# Antibody substitutions against a bacterial DUF1801 domain-containing protein

Target, a bacterial DUF1801 domain-containing protein: METFLVKLSEEEKDIINTMRKIILETDLKVKERVGDIMSSKNCFLYEEDGVFKYGLAKTKNHFTFHSMVMYANPPVHKFIVENSKSLKIQKGCINFNTSNEFPLELFKEFLTISAKTDFTPVINHYKTKK

Starting Fv, with heavy (HC) and light (LC) chains each numbered sequentially: VH: EVQLVESGGGLVQPGGSLRLSCAASGFTSSSIFVHWVRQAPGKGLEWVASINPVSGTTYYADSVKGRFTISADTSKNTAYLQMNSLRAEDTAVYYCARPHPFDSGDSFEYWGQGTLVTVSS VL: DIQMTQSPSSLSASVGDRVTITCRASQSIDDDLAWYQQKPGKAPKLLIYSADNLASGVPSRFSGSRSGTDFTLTISSLQPEDFATYYCQQGYVGSPLTFGQGTKVEIK

Structure prediction before any mutation:
């Protein structure tokens, strides 16, 4: 299955594969699949009970970590904003690259908090009306 | 096919009230936030209000605080804008808008067709 | 509040011209800027999100760029269907959303 990894340097692949490992080891409820995120093709998507929870994407100039947990839960968003020195943080995504990496210890901590956050309200939002 | 349909616009006297609805359909993964944006005749776009229906958090432009209330009924995939104490300057086409569910910013991928509100004696 | 100063207010151009529209934010908004196209009687259409990413289905003649708080929409070769009004919009976290005042692109 083709992913955006095929277009990356070895350094970039190592960063992304390390983050993929951290996600899967930290949040045992998600399953990884390949899919598109907006105009970004062949991304890594992480779903809980078939509902999008996290994503790793390549954009033109950087990588993006997407989080529905952060997007739906203001306290989770506040945590990452307050504990980041230099990451570019939007409502539901965090942008990084090789010159401004996502610190891996912070990423592990963020994923730990995210996995402990009840995702059921988001799941219900998408499933009860479909 | 994703669709947003506004309704509830019309002619109303100053001081009156209207309730706008925004019904969503065709989403395979619906975005969480719902926004209202208005455009006065011949003028630019102005954000009005937003809601995160999962957290219940609401946001309002200063021009409408205390007069407008945004709400959502997730069971109906519908958002509402209750407009009270209407003024002539509230005359506009009112759009509902939603970001793509994977887009973490406030970039509006989906827009309804708009519903006209005219506040006039 | 974050003000978006959009320029020019209007411009006249011919098919095939390179067109550049700018927005300046009154403070840092990172990459949280979108560009929209609006034709009379229609809802706005998203062209660019996060400063420089093309929205789905948008022709490659459209591009966005950022330098600090200055943002630029470029149409590399104007087409007849591109005559419209263009808006920038910031979505910076923790601030009310704001739009630029718009730029009307007219046929010369």
């Amino acid at each position: 299955m083709e992913t955006f990894l095929v277009k990356l340097s070895e350094e970039e692949k190592d960063i992304i594969n390390t983050m993929r490992k951290i996600i899967l080891e930290t949040d045992l409820k998600v399953k990884e699949r390949v899919g598109d995120i907006m105009s970004s093709k062949n991304c890594f998507l992480y779903e809980e009970d078939g509902v999008f929870k996290y994503g790793l994407a390549k954009t033109k100039n950087h990588f993006t970590f997407h989080s529905m947990v952060m997007y739906a839960n203001p306290p989770v968003h506040k945590f990452i904003v307050e504990n980041s020195k230099s990451l570019k943080i939007q409502k539901g995504c965090i942008n990084f690259n090789t010159s401004n990496e996502f610190p891996l210890e912070l990423f592990k901590e963020f994923l730990t908090i995210s996995a402990k956050t009840d995702f059921t309200p988001v799941i219900n939002h998408y499933k009860t009306k479909k | 096919e994703v669709q947003l349909v506004e309704s509830g616009g019309g002619l109303v006297q100053p001081g009156g009230s209207l309730r706008l609805s925004c019904a969503a359909s065709g989403f395979t993964s619906s975005s969480i936030f719902v926004h209202w944006v208005r455009q006065a005749p011949g003028k630019g776009l102005e954000w009005v209000a937003s809601i995160n229906p999962v957290s219940g958090t609401t946001y309002y432009a200063d021009s409408v605080k205390g007069r407008f209330t945004i709400s959502a009924d997730t069971s109906k995939n519908t958002a509402y804008l209750q407009m009270n104490s209407l003024r002539a300057e509230d005359t506009a086409v009112y759009y509902c808008a939603r970001p793509h569910p994977f887009d973490s910013g406030d970039s509006f991928e989906y827009w309804g067709q708009g519903t006209l509100v005219t506040v006039s004696s | 509040d974050i003000q978006m100063t959009q320029s020019p207010s209007s411009l006249s151009a011919s098919v095939g011209d390179r067109v550049t529209i700018t927005c300046r934010a009154s403070q840092s908004i990172d990459d949280d800027l979108a560009w929209y196209q609006q034709k009379p009687g229609k809802a706005p259409k998203l062209l660019i999100y996060s400063a420089d990413n093309l929205a789905s289905g948008v022709p490659s003649r459209f591009s966005g760029s950022r330098s600090g708080t200055d943002f630029t929409l470029t149409i590399s070769s104007l087409q007849p269907e591109d005559f419209a009004t263009y808006y920038c919009q910031q979505g910076y976290v923790g601030s009310p959303l704001t739009f630029g005042q718009g730029t009307k692109v007219e046929i010369k």

All structures here are computed, and every statement about binding is a prediction drawn from them rather than a measurement.

## Step 1: HC S104F

HC S104F leaves predicted affinity essentially unchanged. HC Ser104, in CDR-H3, rests against target Cys93 and forms a main-chain hydrogen bond with target Lys91. Phenylalanine reaches a largely hydrophobic patch formed by target Phe52, His66, Met68, Tyr71, Gly92 and Cys93. However, the bond to Lys91 disappears, as does one from the HC Phe102 backbone to target His66. These losses may cancel the added packing, and the starting design remains the current lead.

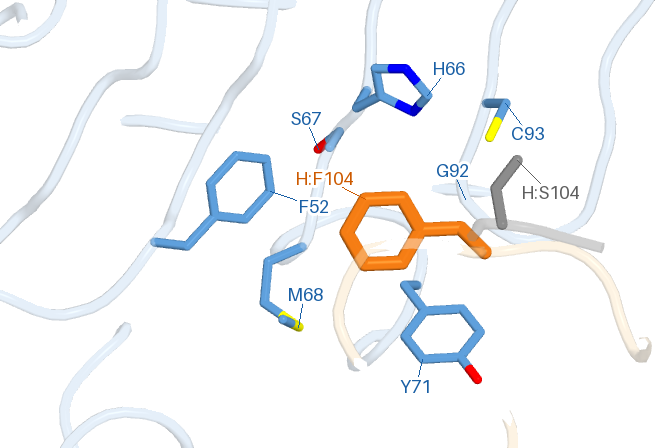
HC S104F near target Phe52, His66, Met68 and Tyr71, with the old side chain gray, the new one orange and target residues blue. Dashes in these pictures mark polar contacts in a single prediction; the discussion ignores those that don't recur across predictions.

## Step 2: HC F102G and D103N

Pairing HC F102G with D103N is expected to reduce affinity sharply. In the current lead, HC Phe102 lies against target Ile37, Met38 and Phe52, while HC Asp103 also contacts Met38. The variant cannot be placed reliably on the target. Glycine removes an aromatic anchor and makes CDR-H3 more flexible, which is the likelier cause, although the substitutions are not tested separately. Neither is kept.

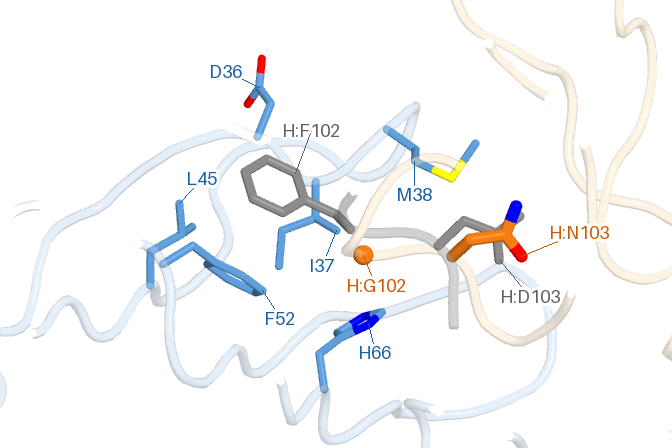
HC F102G and D103N beside target Ile37, Met38, Phe52 and His66.

## Step 3: HC I32Y, HC N52F and LC D52Q

The combination of HC I32Y, HC N52F and LC D52Q ranks far worse. HC Ile32, in CDR-H1, nestles against target Met68, Tyr71 and Ala72, and HC Asn52, in CDR-H2, grazes the last two. LC Asp52, in CDR-L2, hydrogen-bonds to target Asn61. No dependable complex emerges for the variant. Two new rings may crowd the helical surface around target Tyr71, but the LC change could also contribute. All three are dropped.

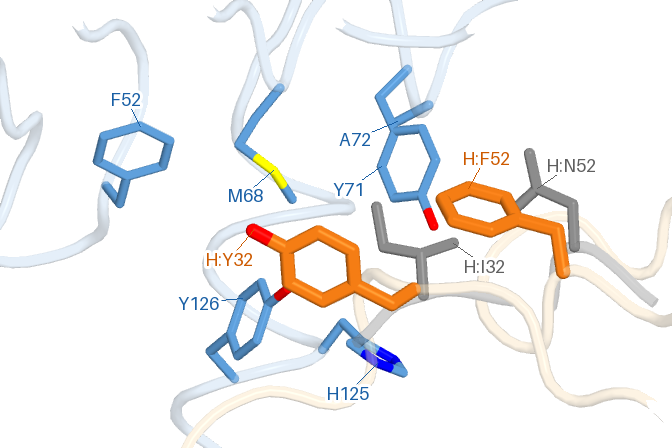
HC I32Y and N52F, superposed on the earlier design's pose, near target Met68, Tyr71 and Ala72.

## Step 4: LC D32T and S50E

LC D32T with S50E brings a large predicted gain. LC Asp32, in CDR-L1, hydrogen-bonds to target Gln90, whereas threonine simply rests against it. LC Ser50, in CDR-L2, only brushes Gln90, and glutamate finds no lasting partner. Meanwhile, LC Asp31 gains a hydrogen bond to Gln90, and HC Phe27 meets target Lys129.

A neutral threonine may free the glutamine's amide for neighboring residues, though these contacts hardly explain so large a change. Both substitutions enter the current lead.

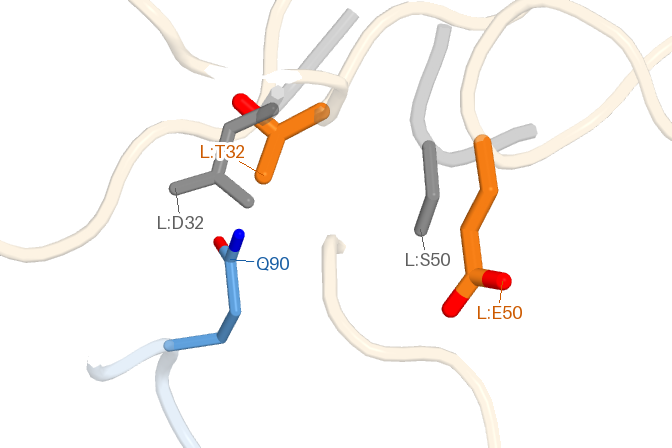
LC D32T and S50E around target Gln90.

## Step 5: HC I32T and P99F

Together, HC I32T and P99F are computed to be strongly unfavorable. HC Ile32 now sits among target Tyr71, Ala72, His125 and Tyr126, and HC Pro99, at the base of CDR-H3, lightly touches Tyr71. The variant's position on the target is uncertain. Threonine offers less hydrophobic surface, while phenylalanine adds bulk and removes proline's backbone constraint. Either could disturb the fit, and the current lead stands.

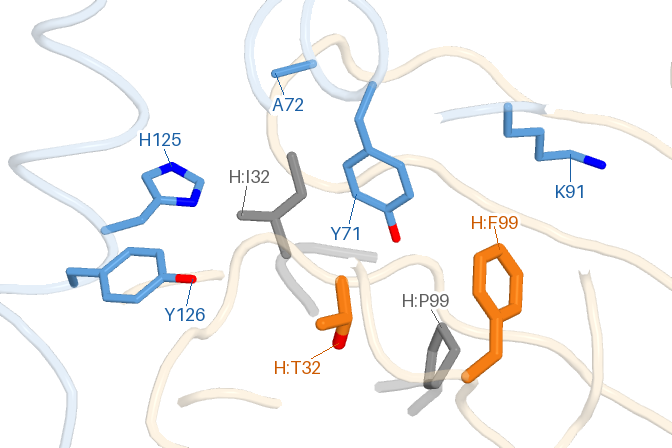
HC I32T and P99F near target Tyr71, Ala72, His125 and Tyr126.

## Step 6: LC Y49E

With LC Y49E alone, the antibody is predicted to bind much worse. Although it is a framework residue, LC Tyr49 lies against target Met38 and hydrogen-bonds to both the side chain and backbone of target Ser39. With glutamate, the model finds no convincing arrangement. A carboxylate can accept hydrogen bonds, but it probably cannot replace a ring that covers methionine while positioning a hydroxyl. Tyrosine stays.

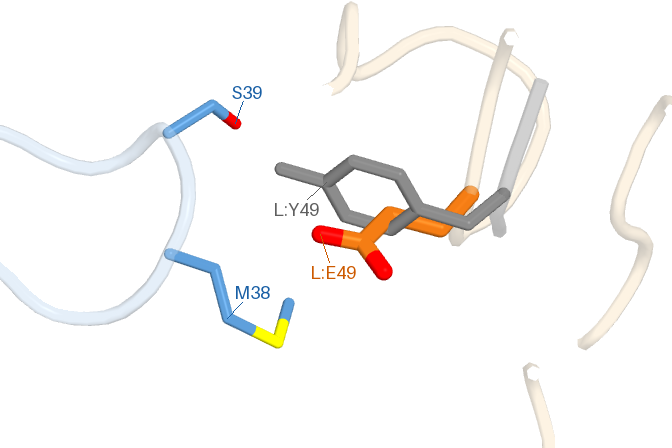
LC Y49E beside target Met38 and Ser39.

## Step 7: HC S55R and LC D52G

A large predicted loss follows HC S55R with LC D52G. HC Ser55, in CDR-H2, contacts target Pro74, while arginine instead hydrogen-bonds to target Asn73. LC Asp52 bonds through its backbone to target Lys60, but glycine makes no persistent contact. HC Val54 also leaves target Ala72, and LC Asp31 loses its bond to target Gln90. The new polar contact apparently cannot offset losses on both chains, and the pair is discarded.

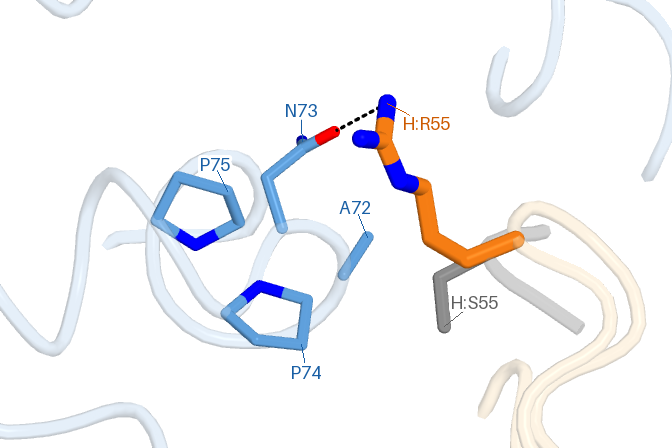
HC S55R near target Ala72, Asn73 and Pro74.

## Step 8: HC D103N, S104F and G105N

HC D103N, S104F and G105N together are expected to enhance affinity greatly. HC Asn103 keeps the aspartate's contact with target Met38. HC Ser104 had touched target Gln90 and Cys93; phenylalanine fills the patch around target Phe52, His66, Met68 and Tyr71 and forms a main-chain hydrogen bond with target Gly92. HC Gly105 had no stable partner, whereas asparagine bonds to target Gln90 and the backbone of Lys91.

Elsewhere, the HC Ser30 backbone gains a bond to target His125, and LC Asp30 gains one to target Gln90, while contacts with target Ile37 and Lys129 lapse. Since S104F alone was neutral in the starting design, the ring may pay off only when the surrounding loop is secured by hydrogen bonds. No substitution can take sole credit, and all three join the current lead.

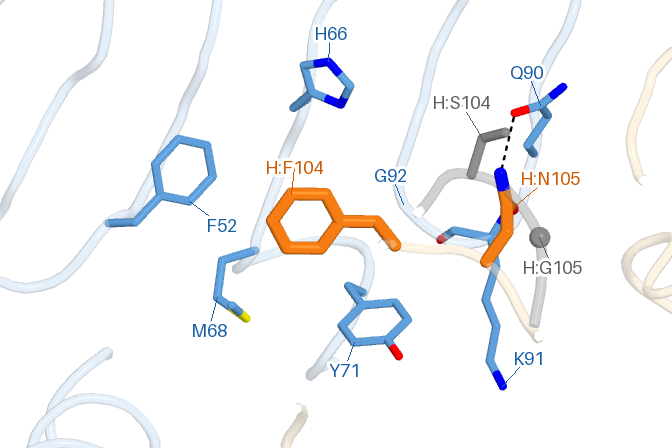
HC S104F and G105N near target Phe52, Tyr71, Gln90, Lys91 and Gly92, with the old binder superposed on the new pose.

## Step 9: HC G26S

HC G26S ranks about level with the current lead. Neither glycine nor serine at this CDR-H1 position engages the target consistently, so the added hydroxyl seems to have little to do. Glycine is retained.

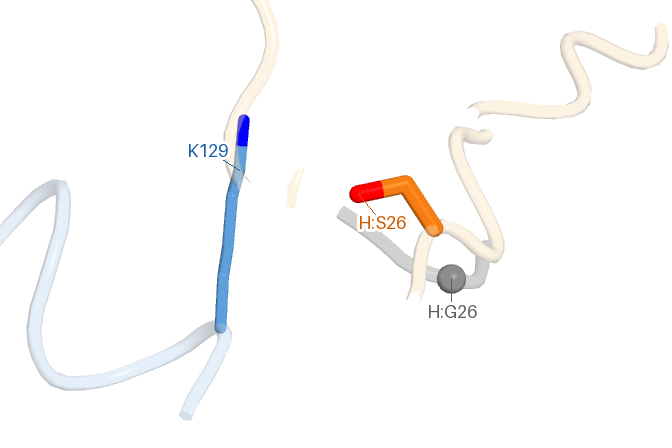
HC G26S with target Lys129.

## Step 10: HC S30D, HC S31Y and LC Y49E

Combining HC S30D, HC S31Y and LC Y49E is predicted to weaken binding severely. In CDR-H1, the HC Ser30 backbone bonds to target His125, and HC Ser31 bonds to target Tyr71. LC Tyr49 still holds target Met38 and Ser39. The variant yields no trustworthy pose. Because Y49E alone had a similar effect, this step says little about the two serines. None of the substitutions is adopted.

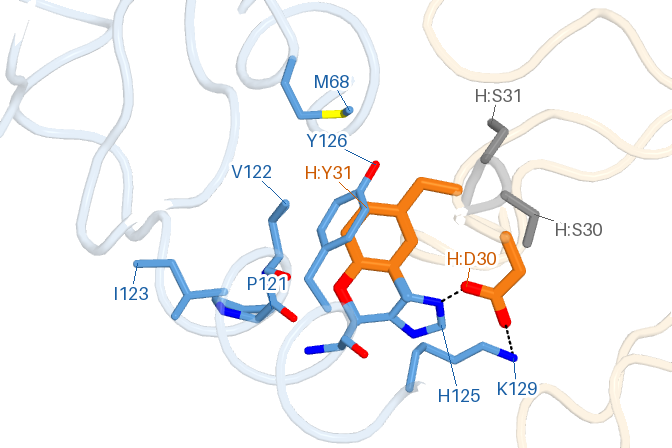
HC S30D and S31Y near target Met68, Val122, His125 and Tyr126.

## Step 11: LC T32D

Restoring aspartate through LC T32D is computed to be unfavorable. LC Asp32 replaces threonine's packing against target Gln90 with a hydrogen bond, and LC Glu50 also bonds to that glutamine. In exchange, LC Asp30 and HC Asn105 lose their bonds to Gln90, and Asn105 releases the target Lys91 backbone. LC Arg66 also comes close to the like-charged target Lys88.

This single substitution supports a role for threonine in step 4, with aspartate apparently competing against a better hydrogen-bond network. The current lead keeps LC Thr32.

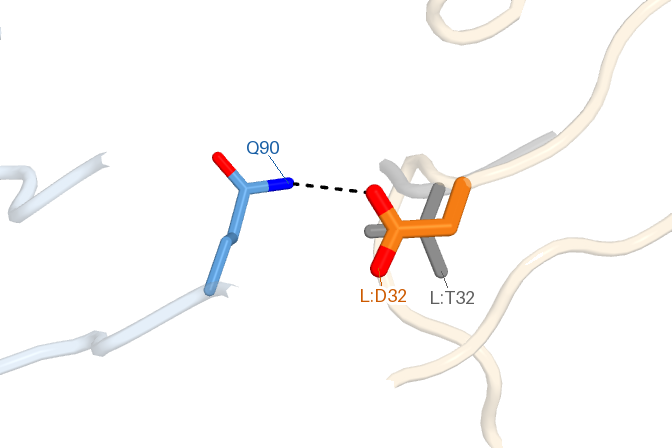
LC T32D beside target Gln90.

## Step 12: HC P53L

HC P53L ranks better. HC Pro53, in CDR-H2, has no regular contact with the target, and leucine only skims target His125. On the other chain, LC Asp52 regains its hydrogen bond to target Asn61. The direct contact explains little, so replacing proline may instead let the loop settle differently. The substitution is carried into the current lead.

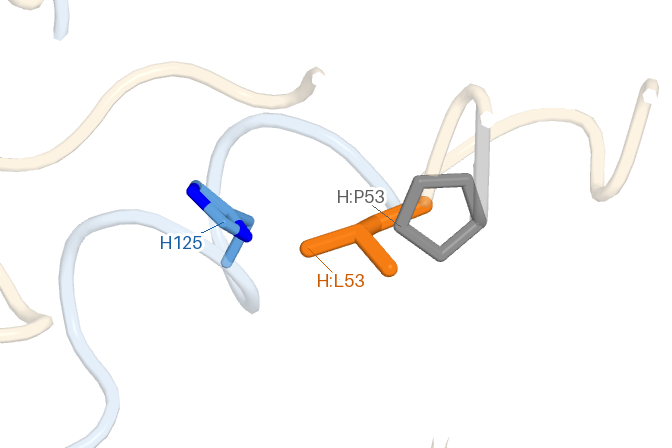
HC P53L near target His125.

## Step 13: LC D30T and D31P

LC D30T with D31P gives a predicted loss. Both CDR-L1 aspartates hydrogen-bond to target Gln90, and LC Asp30 also lies against target Lys88. Threonine touches both target residues without the hydrogen bond, and proline scarcely reaches Gln90. LC Val93 gains contact with target His77, but LC Asp52 loses its bond to target Asn61. Packing seems a poor replacement for these polar interactions, so both aspartates stay.

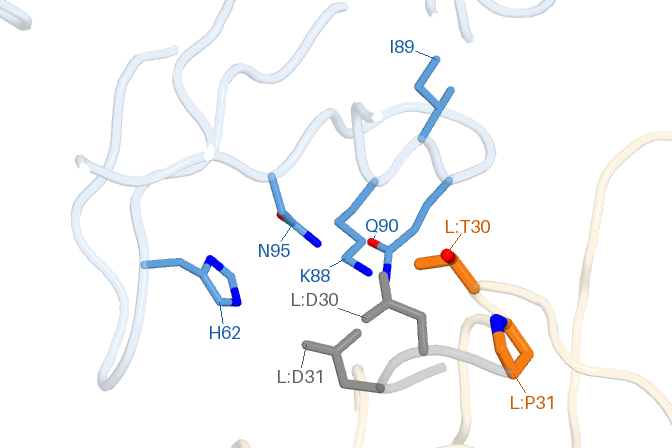
LC D30T and D31P near target Lys88 and Gln90.

## Step 14: HC D106N and LC D30E

The variant carrying HC D106N and LC D30E is predicted to bind worse. HC Asp106, in CDR-H3, forms a salt bridge with target Lys91, which neutral asparagine only grazes. LC Glu30 keeps the contact with target Lys88 but loses the bond to Gln90, perhaps because it is too long. New contacts from HC Phe104 to target Cys93 and from LC Val93 to target His77 apparently do not compensate. Either substitution could be responsible, and neither is retained.

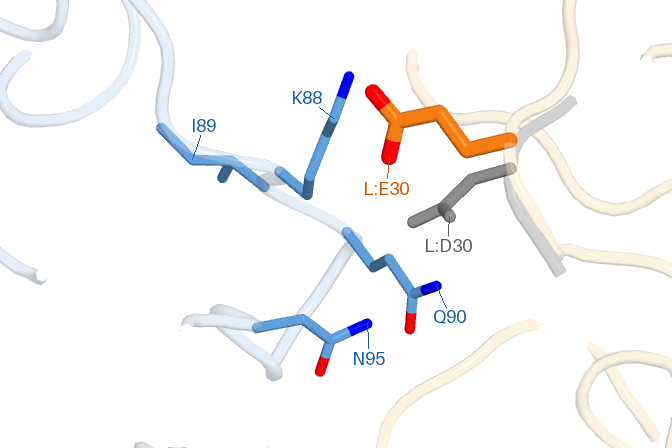
LC D30E near target Lys88 and Gln90.

## The final design

The best design overall is the one from step 12, carrying HC P53L, D103N, S104F and G105N with LC D32T and S50E. It ranks far better than the start, and its interface is modeled with confidence.

Final sequence: VH: EVQLVESGGGLVQPGGSLRLSCAASGFTSSSIFVHWVRQAPGKGLEWVASINLVSGTTYYADSVKGRFTISADTSKNTAYLQMNSLRAEDTAVYYCARPHPFNFNDSFEYWGQGTLVTVSS VL: DIQMTQSPSSLSASVGDRVTITCRASQSIDDTLAWYQQKPGKAPKLLIYEADNLASGVPSRFSGSRSGTDFTLTISSLQPEDFATYYCQQGYVGSPLTFGQGTKVEIK

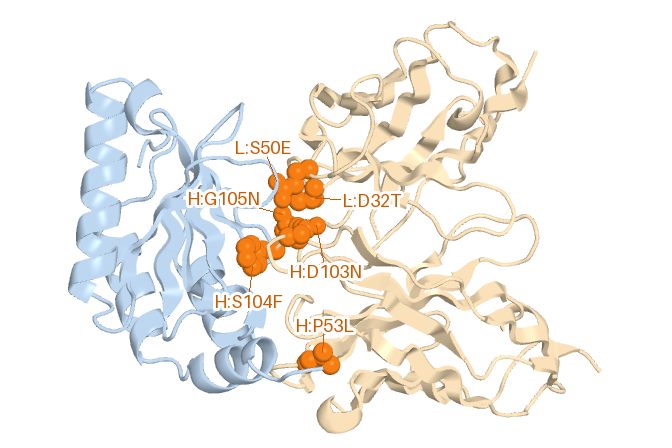
The final complex, with the target pale blue, the binder pale orange and side chains that differ from the start as orange spheres.

## What this target wants from a binder

The predictions favor aromatic side chains over the target's hydrophobic patches. HC Phe102 covers target Met38 and Phe52, and LC Tyr49 pairs packing against Met38 with hydrogen bonds to target Ser39. HC Phe104 fills the patch around target His66, Met68 and Tyr71, though its predicted benefit appears only alongside HC Asn103 and Asn105 in the revised LC background. HC Ile32 supplies a compact hydrophobic contact with the helical surface at target Tyr71 and Tyr126, and leucine is preferred to proline at HC 53.

The target's Lys88–Gly92 loop favors precisely placed polar groups: HC Asp106 opposite Lys91, and HC Asn105 with LC Asp30 and Asp31 around Gln90. Beside them, LC 32 is better served by neutral threonine than by another aspartate.

The clearest substitutions to avoid are glutamate at LC 49 and aspartate at LC 32. On evidence from combined substitutions only, the predictions also discourage removing HC Phe102, crowding target Tyr71 from HC 32, 52 or 99, neutralizing HC Asp106, and replacing the aspartates at LC 30, 31 and 52.